Designing a minibinder against a Campylobacterales thioredoxin domain-containing protein

The target is a thioredoxin domain-containing protein from Campylobacterales, or possibly one domain of it.

Target sequence: MIQIENEKELKKAISENQAIILYFSGDNCSVCKVLKPKIETEVSKNFPKMKLFEIKTDISKELSSHFSVFSIPTIVVLFDKKEFKRYGRNISLSLFIEEIRRIYNLMDGI

Starting binder sequence: NRERDREKLERMLKELAKNLGPEDLFIAGLLARLYIRRGIISAEEFFELMMKLVSDSPEKQEGVRRLYEEIKRD

The two are predicted to dock like this:
Amino acid sequence: MIQIENEKELKKAISENQAIILYFSGDNCSVCKVLKPKIETEVSKNFPKMKLFEIKTDISKELSSHFSVFSIPTIVVLFDKKEFKRYGRNISLSLFIEEIRRIYNLMDGI
Amino acid sequence: NRERDREKLERMLKELAKNLGPEDLFIAGLLARLYIRRGIISAEEFFELMMKLVSDSPEKQEGVRRLYEEIKRD
């Protein structure tokens, strides 16, 4: 998972990619550690053209505040710079994939 | 073929307009922006098409108007 540590890197990630997933996490978050490899696997398998980035909230509270992220883990999905949905610690992986797939397939056909 | 691409967009928007919930509005906006960038449709043409498709629903019309204002800011 590619690390974003500051606003410049975040803006570049959003501007260069039509479809991205932002994973807000922390090093002292056991749920984040368990969920991270599952998200990596599902995104790589199902959405190879989407970019997956990690933002560690203890490194950049500014980025967390910018997205109004107040708990971790939080997954924020953007298409064309716009937030589509966000998911918390109680994420359903099957629903996450199903909801993203609909839009992903439309964009891939363009 | 620009005409074929426009027809494809119109079919997708027609399907989205049937229920036009928040997810459908998000997708309609995404499609509009992508097709506008490719020169297939203008923002004004998108707005007119959507308003025709949702002519029977003031609630859907309000959603389309808000989306159009957002697109114009781009």

All structures and effects on binding described here are computational predictions, not measurements.

1. What does L16Y/F26L/R33Q do to the starting binder? Result: It causes a large predicted loss. In the starting design, binder F26 lies against target F79, K82, E83, F84 and I103, while L16 only grazes target R102 and R33 sits near the like-charged target K82. The new design cannot be placed reliably on the target. Losing the well-surrounded aromatic ring is a plausible cause, though the three substitutions are not tested separately. The starting design remains the current lead.

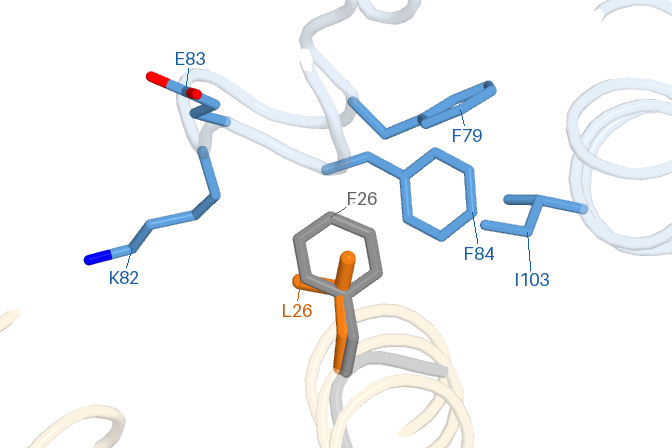
F26L is overlaid on the starting pose beside target F79, K82, E83, F84 and I103, with the old side chain gray, the new one orange and target residues blue. In every panel, a dashed line is a polar contact in that particular model; the text goes by what most predictions agree on, which may be fewer bonds.

2. How does F26M/L30N/L31N compare with the current lead? Result: Predicted affinity is far lower, and no dependable binding arrangement emerges. Besides removing the F26 ring, the design replaces binder L30, which contacts target F79, D80 and M107, and L31, which brushes target I110. Two polar asparagines probably suit this largely hydrophobic surface poorly.

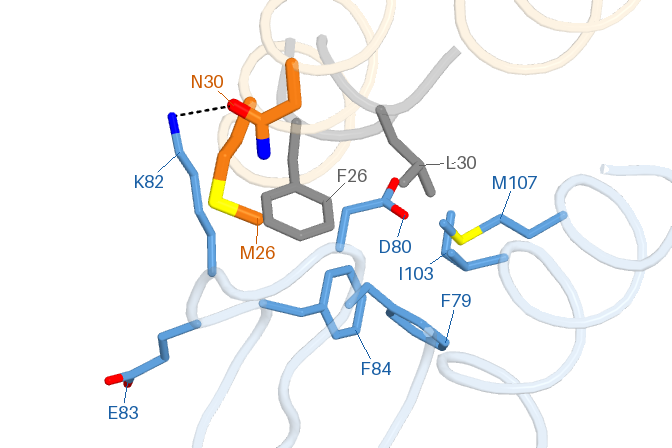
F26M and L30N are shown with target residues including F79, F84, I103 and M107.

3. What is the effect of F26I/L30K/L34S? Result: The modelled interface deteriorates severely, leaving the binder's position uncertain. The binder loses its ring at 26, takes on a charge where L30 meets target F79 and M107, and has only a small serine where L34 meets target I110. Any of these could disrupt the hydrophobic packing along its second helix.

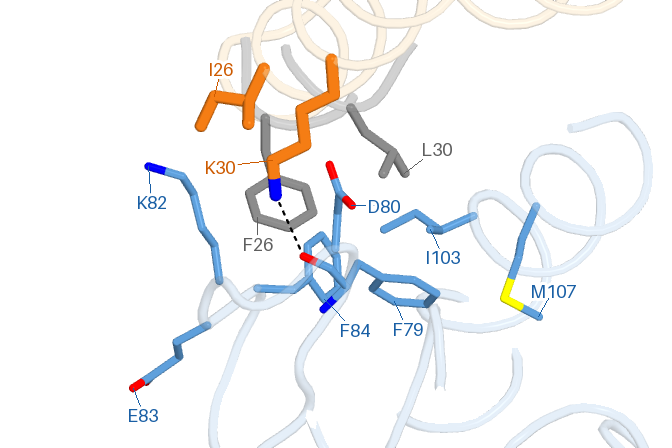
L30K and F26I appear with target residues including F79, D80, F84 and M107.

4. How does the binder fare with R33V/L34Q? Result: The pair is predicted to be harmful. Binder V33 avoids the like-charge pairing with target K82 but hardly reaches target D80, and Q34 rests against target M107 instead of I110. Three other contacts disappear: binder K8's hydrogen bond to the target G109 backbone, L30's packing with target D80 and Y35's with target I110. These losses seem to outweigh any relief from repulsion.

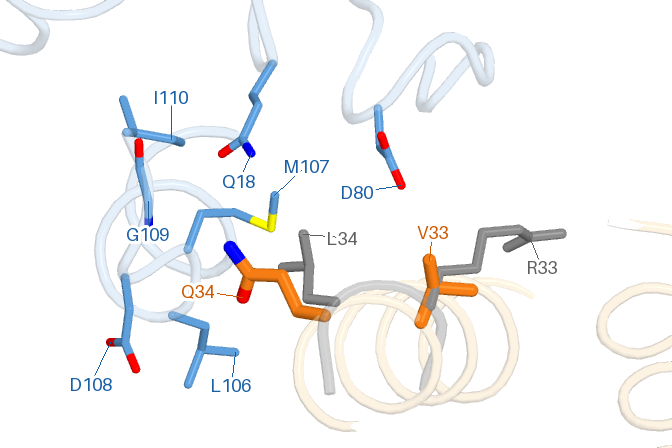
L34Q and R33V are drawn with target Q18, D80 and L106 through I110.

5. What follows from E23R/L31D/L34V? Result: The predicted loss is large, with no trustworthy model of the complex. In the current lead, binder E23 leans on target F84 and forms salt bridges with target K85 and R102, so an arginine there would probably be repelled. An aspartate at 31 and a shorter side chain at 34, both near target I110, may add to the damage.

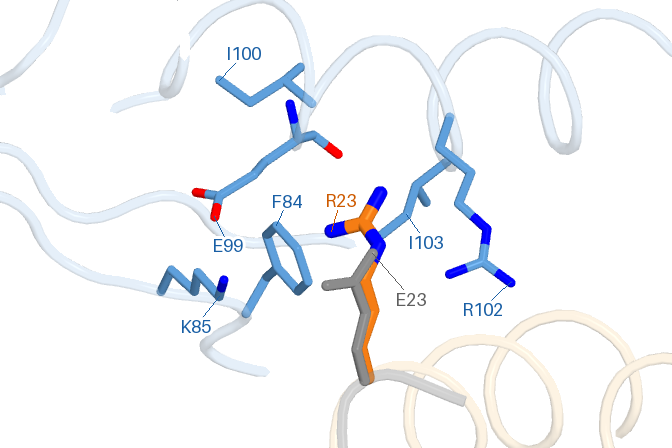
E23R is overlaid on the starting pose near target residues including F84, K85 and R102.

6. Does R33H/L34Q change predicted affinity? Result: Predicted affinity is lower. Binder H33 only skims target D80, and Q34 finds no stable partner. Binder L30 also loses target D80 and M107, and Y35 loses target I110. Design 4 shares L34Q and likewise suffers, which casts suspicion on the polar glutamine, although both designs also remove R33.

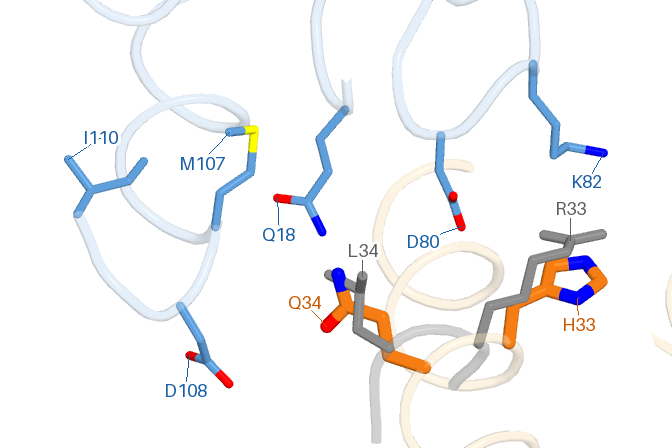
L34Q and R33H are shown with target Q18, D80, K82, M107, D108 and I110.

7. What happens with L34R/R38K? Result: The pair is predicted to be harmless, performing about as well as the current lead. Binder R34 retains contact with target I110, adds packing with M107, hydrogen-bonds to Q18 and forms a salt bridge with D80. However, binder R37 loses its own bridge to target D80, Y35 loses target I110, and K38 scarcely reaches that residue. The new contacts appear to offset the lost ones, and neither substitution is kept.

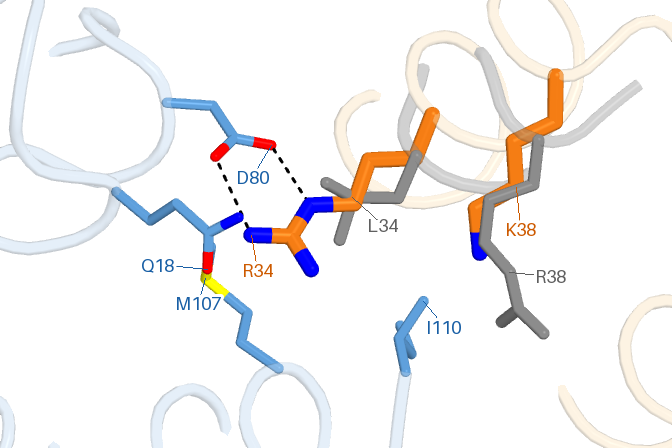
L34R and R38K appear beside target Q18, D80, M107 and I110.

8. How does the interface respond to E23F/L34K? Result: The modelled interface deteriorates. Binder F23 lies against target F84, R102 and I103 but cannot make glutamate's two salt bridges. Binder K34 still touches target I110 and hydrogen-bonds to its backbone, and D74 gains a salt bridge with target K82. Meanwhile, binder I27 loses target I103, and L30 loses target D80 and M107. The added contacts apparently cannot replace the lost charge pairs and central packing.

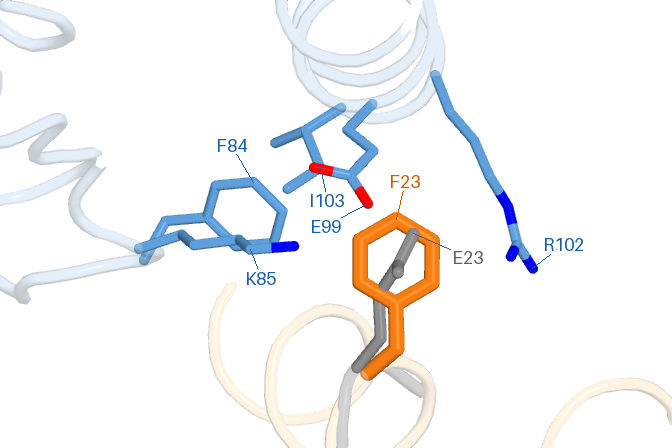
E23F is drawn with target F84, K85, E99, R102 and I103.

9. What does D24Y/F26W bring? Result: It brings a predicted loss. Binder Y24 gives up the salt bridge with target R102 for a glancing contact, while W26 meets the same five target residues as F26. Binder L31 gains target L106, but E23 no longer packs against target F84, nor I27 against target R102. The missing charge, the bulkier ring or both could be responsible.

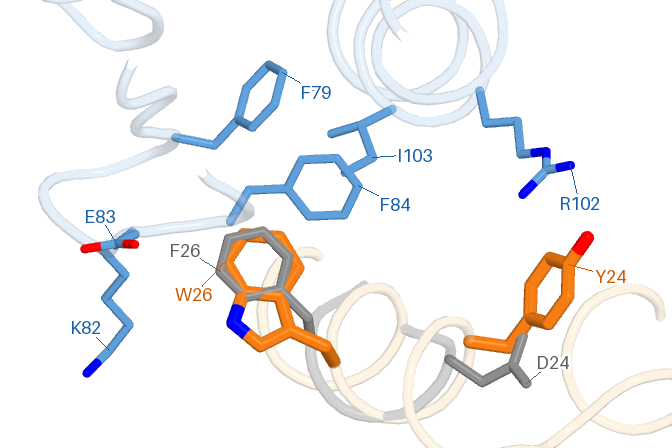
F26W and D24Y are shown with target F79, K82, E83, F84, R102 and I103.

10. What is the effect of D24E/I71V? Result: Predicted affinity is higher. Binder E24 preserves the salt bridge with target R102, and L34 gains contact with target M107. Position 71, in the binder's fourth helix, has no lasting target contact before or after. Glutamate's extra reach may suit the bridge, but the contacts do not settle which substitution helps. This design becomes the current lead.

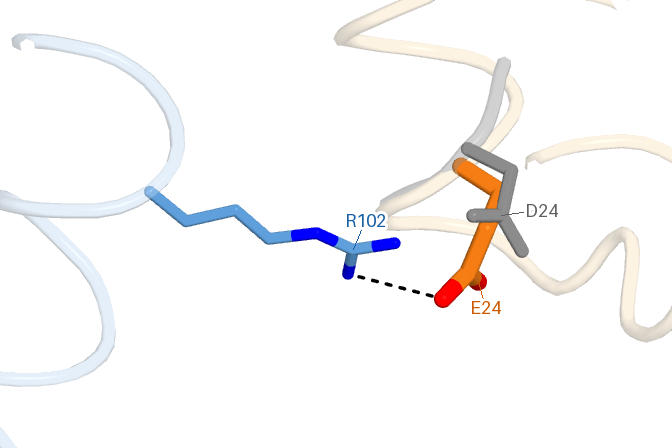
D24E is shown beside target R102.

11. How does K8R/L30V compare with the current lead? Result: The modelled interface improves. In the binder's first helix, R8 hydrogen-bonds to the backbone of target D108, whereas K8 reaches G109. Binder V30 keeps target F79 and M107 but not D80, and R38 loses its packing with target I110. A smaller hydrophobic residue at 30 or a better-placed hydrogen bond might explain the gain. Both substitutions are carried forward.

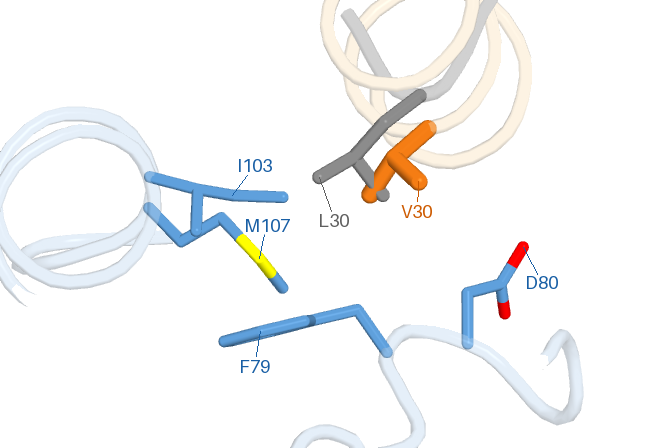
L30V appears with target F79, D80, I103 and M107.

12. What happens with E24I/R33D/D74L? Result: The combination is predicted to be very harmful, and the binder has no reliable placement. In the current lead, all three binder residues form salt bridges: E24 with target R102, R33 with target D80 and D74 with target K82. The design removes all three and puts an acid at the position facing target D80, so lost charge complementarity is a likely explanation.

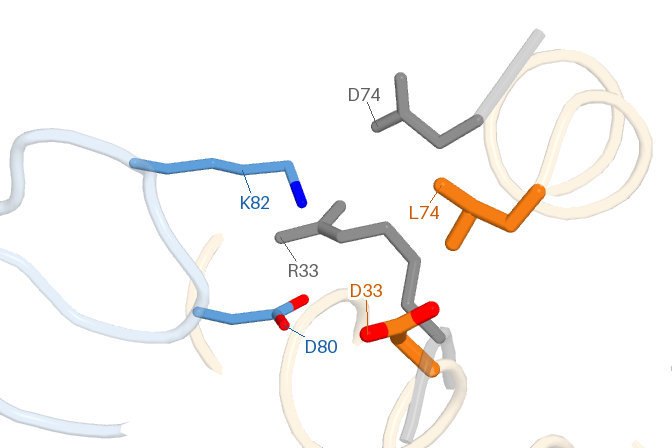
R33D and D74L are drawn with target D80 and K82.

13. Does E23S/E24D/R37E change predicted affinity? Result: Predicted affinity is much lower. Binder S23 only brushes target F84 and K85, with neither of glutamate's salt bridges, and E37 loses the bridge to target D80. Binder D24 still pairs with target R102. A new hydrogen bond from binder R8 to the target G109 backbone and renewed packing of R38 with target I110 do not compensate, suggesting that the charges at 23, 37 or both matter.

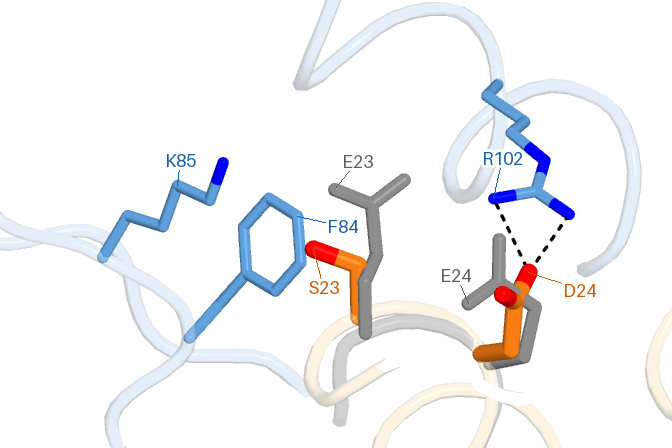
E23S and E24D are shown with target F84, K85 and R102.

14. How does the binder fare with F26W/I27V? Result: The modelled interface deteriorates sharply, and no credible bound arrangement remains. Binder F26 and I27 both contact target I103 in the current lead, so enlarging one while shortening the other may spoil their joint fit. Tryptophan also accompanies a loss in design 9, but it keeps its contacts there and may not be the whole cause here.

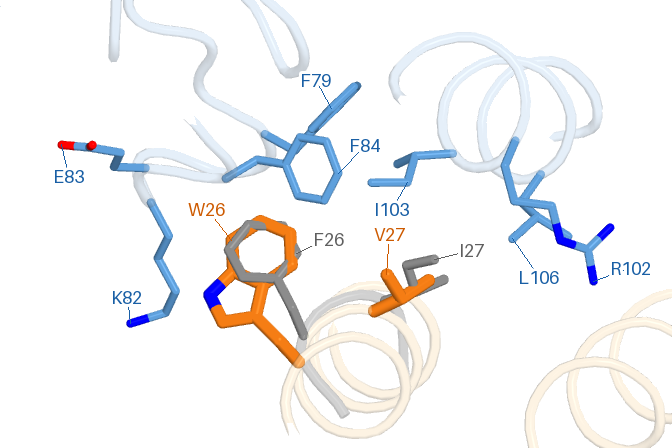
F26W and I27V appear with target residues including F79, F84, I103 and L106.

15. What follows from F26M/L34V/D74F? Result: A large predicted loss follows, with the binder's position unresolved. The design removes the ring at 26, shortens binder L34 where it meets target M107 and I110, and eliminates the acid that pairs with target K82. All three replacements are hydrophobic, which suggests that hydrophobicity cannot stand in for shape and charge.

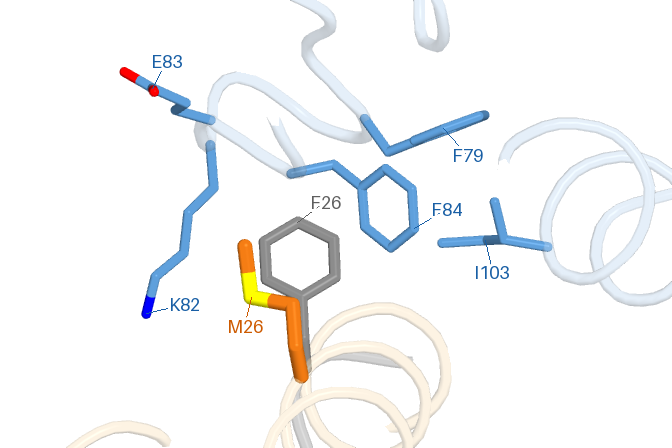
F26M is drawn with target F79, K82, E83, F84 and I103.

16. What does D5E/M12Q/E59K do? Result: The combination is predicted to be helpful. Binder Q12 keeps methionine's packing against target L106 and adds a hydrogen bond to its backbone. Binder R8 also bonds to that backbone, L34 gains target Q18, and R38 regains target I110. Binder positions 5 and 59 make no consistent target contact, so M12Q is the likeliest contributor, though it is not isolated. All three join the current lead.

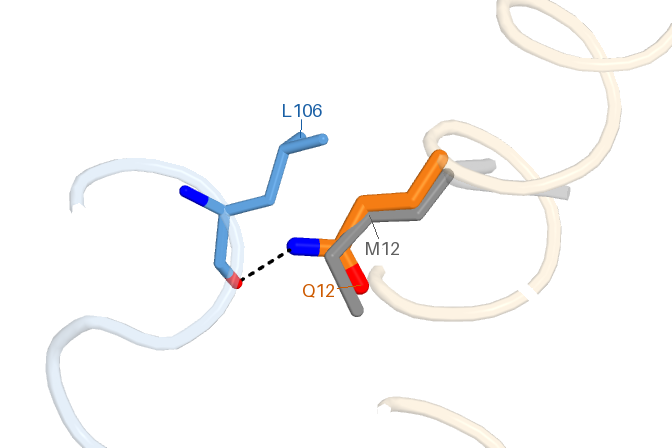
M12Q is shown beside target L106.

17. How does the interface respond to I36K/R38K/L67V? Result: There is a predicted gain, which the contacts do not clearly explain. Binder K38 rests on target I110 as R38 does, and positions 36 and 67 have no stable target partner before or after. Binder V30 loses target F79, while R33 sheds its like-charge pairing with target K82, perhaps easing repulsion. All three substitutions are kept.

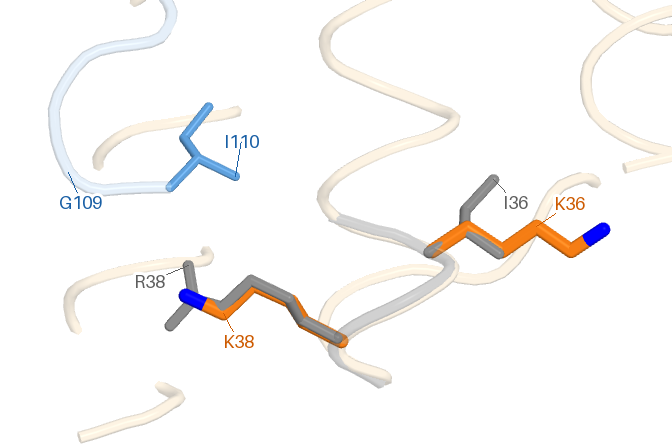
R38K and I36K appear with target G109 and I110.

Design 17 is the best overall, with far higher predicted affinity than the starting binder and a confidently modelled interface. It carries D5E/K8R/M12Q/D24E/L30V/I36K/R38K/E59K/L67V/I71V.

Final binder sequence: NRERERERLERQLKELAKNLGPEELFIAGVLARLYKRKGIISAEEFFELMMKLVSDSPKKQEGVRRVYEEVKRD

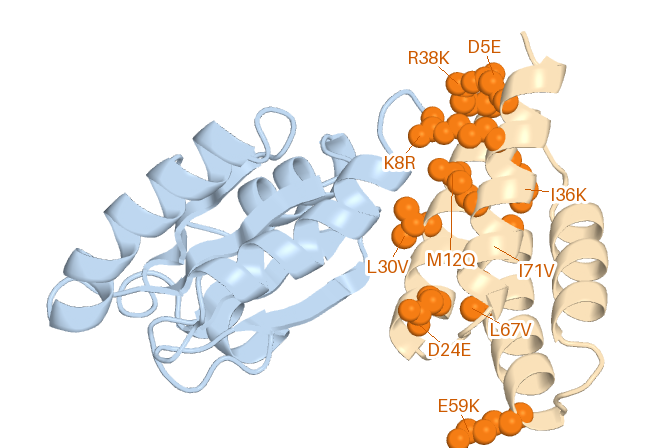
The whole final complex shows the target in pale blue and the binder in pale orange, with side chains that differ from the start as orange spheres.

For this target, the predictions favor a binder whose second helix presents a hydrophobic face flanked by matched charges. Binder F26 sits against target F79, K82, E83, F84 and I103, and every design that replaces it fares worse, although always with other substitutions present. Binder I27, V30, L31, L34 and Y35 extend the hydrophobic face across target I103, L106, M107 and I110.

At one end, the models favor acids at binder positions 23 and 24, with E23 pairing with target K85 and R102, and E24 with R102. At the other, they favor binder R33 and R37 opposite target D80, and accept lysine or arginine at 38 beside target I110. From the first helix, binder R8 and Q12 supply hydrogen bonds to the target backbone at L106 and, for R8, D108.

The predictions argue against replacing binder F26, removing or reversing the paired charges on the second helix, or putting polar residues at 30 and 31. At 34, leucine is the safest choice: arginine is tolerated alongside R38K, but designs with serine, valine, glutamine or lysine there all have lower predicted affinity. Since every design combines substitutions, these preferences for single positions remain inferences.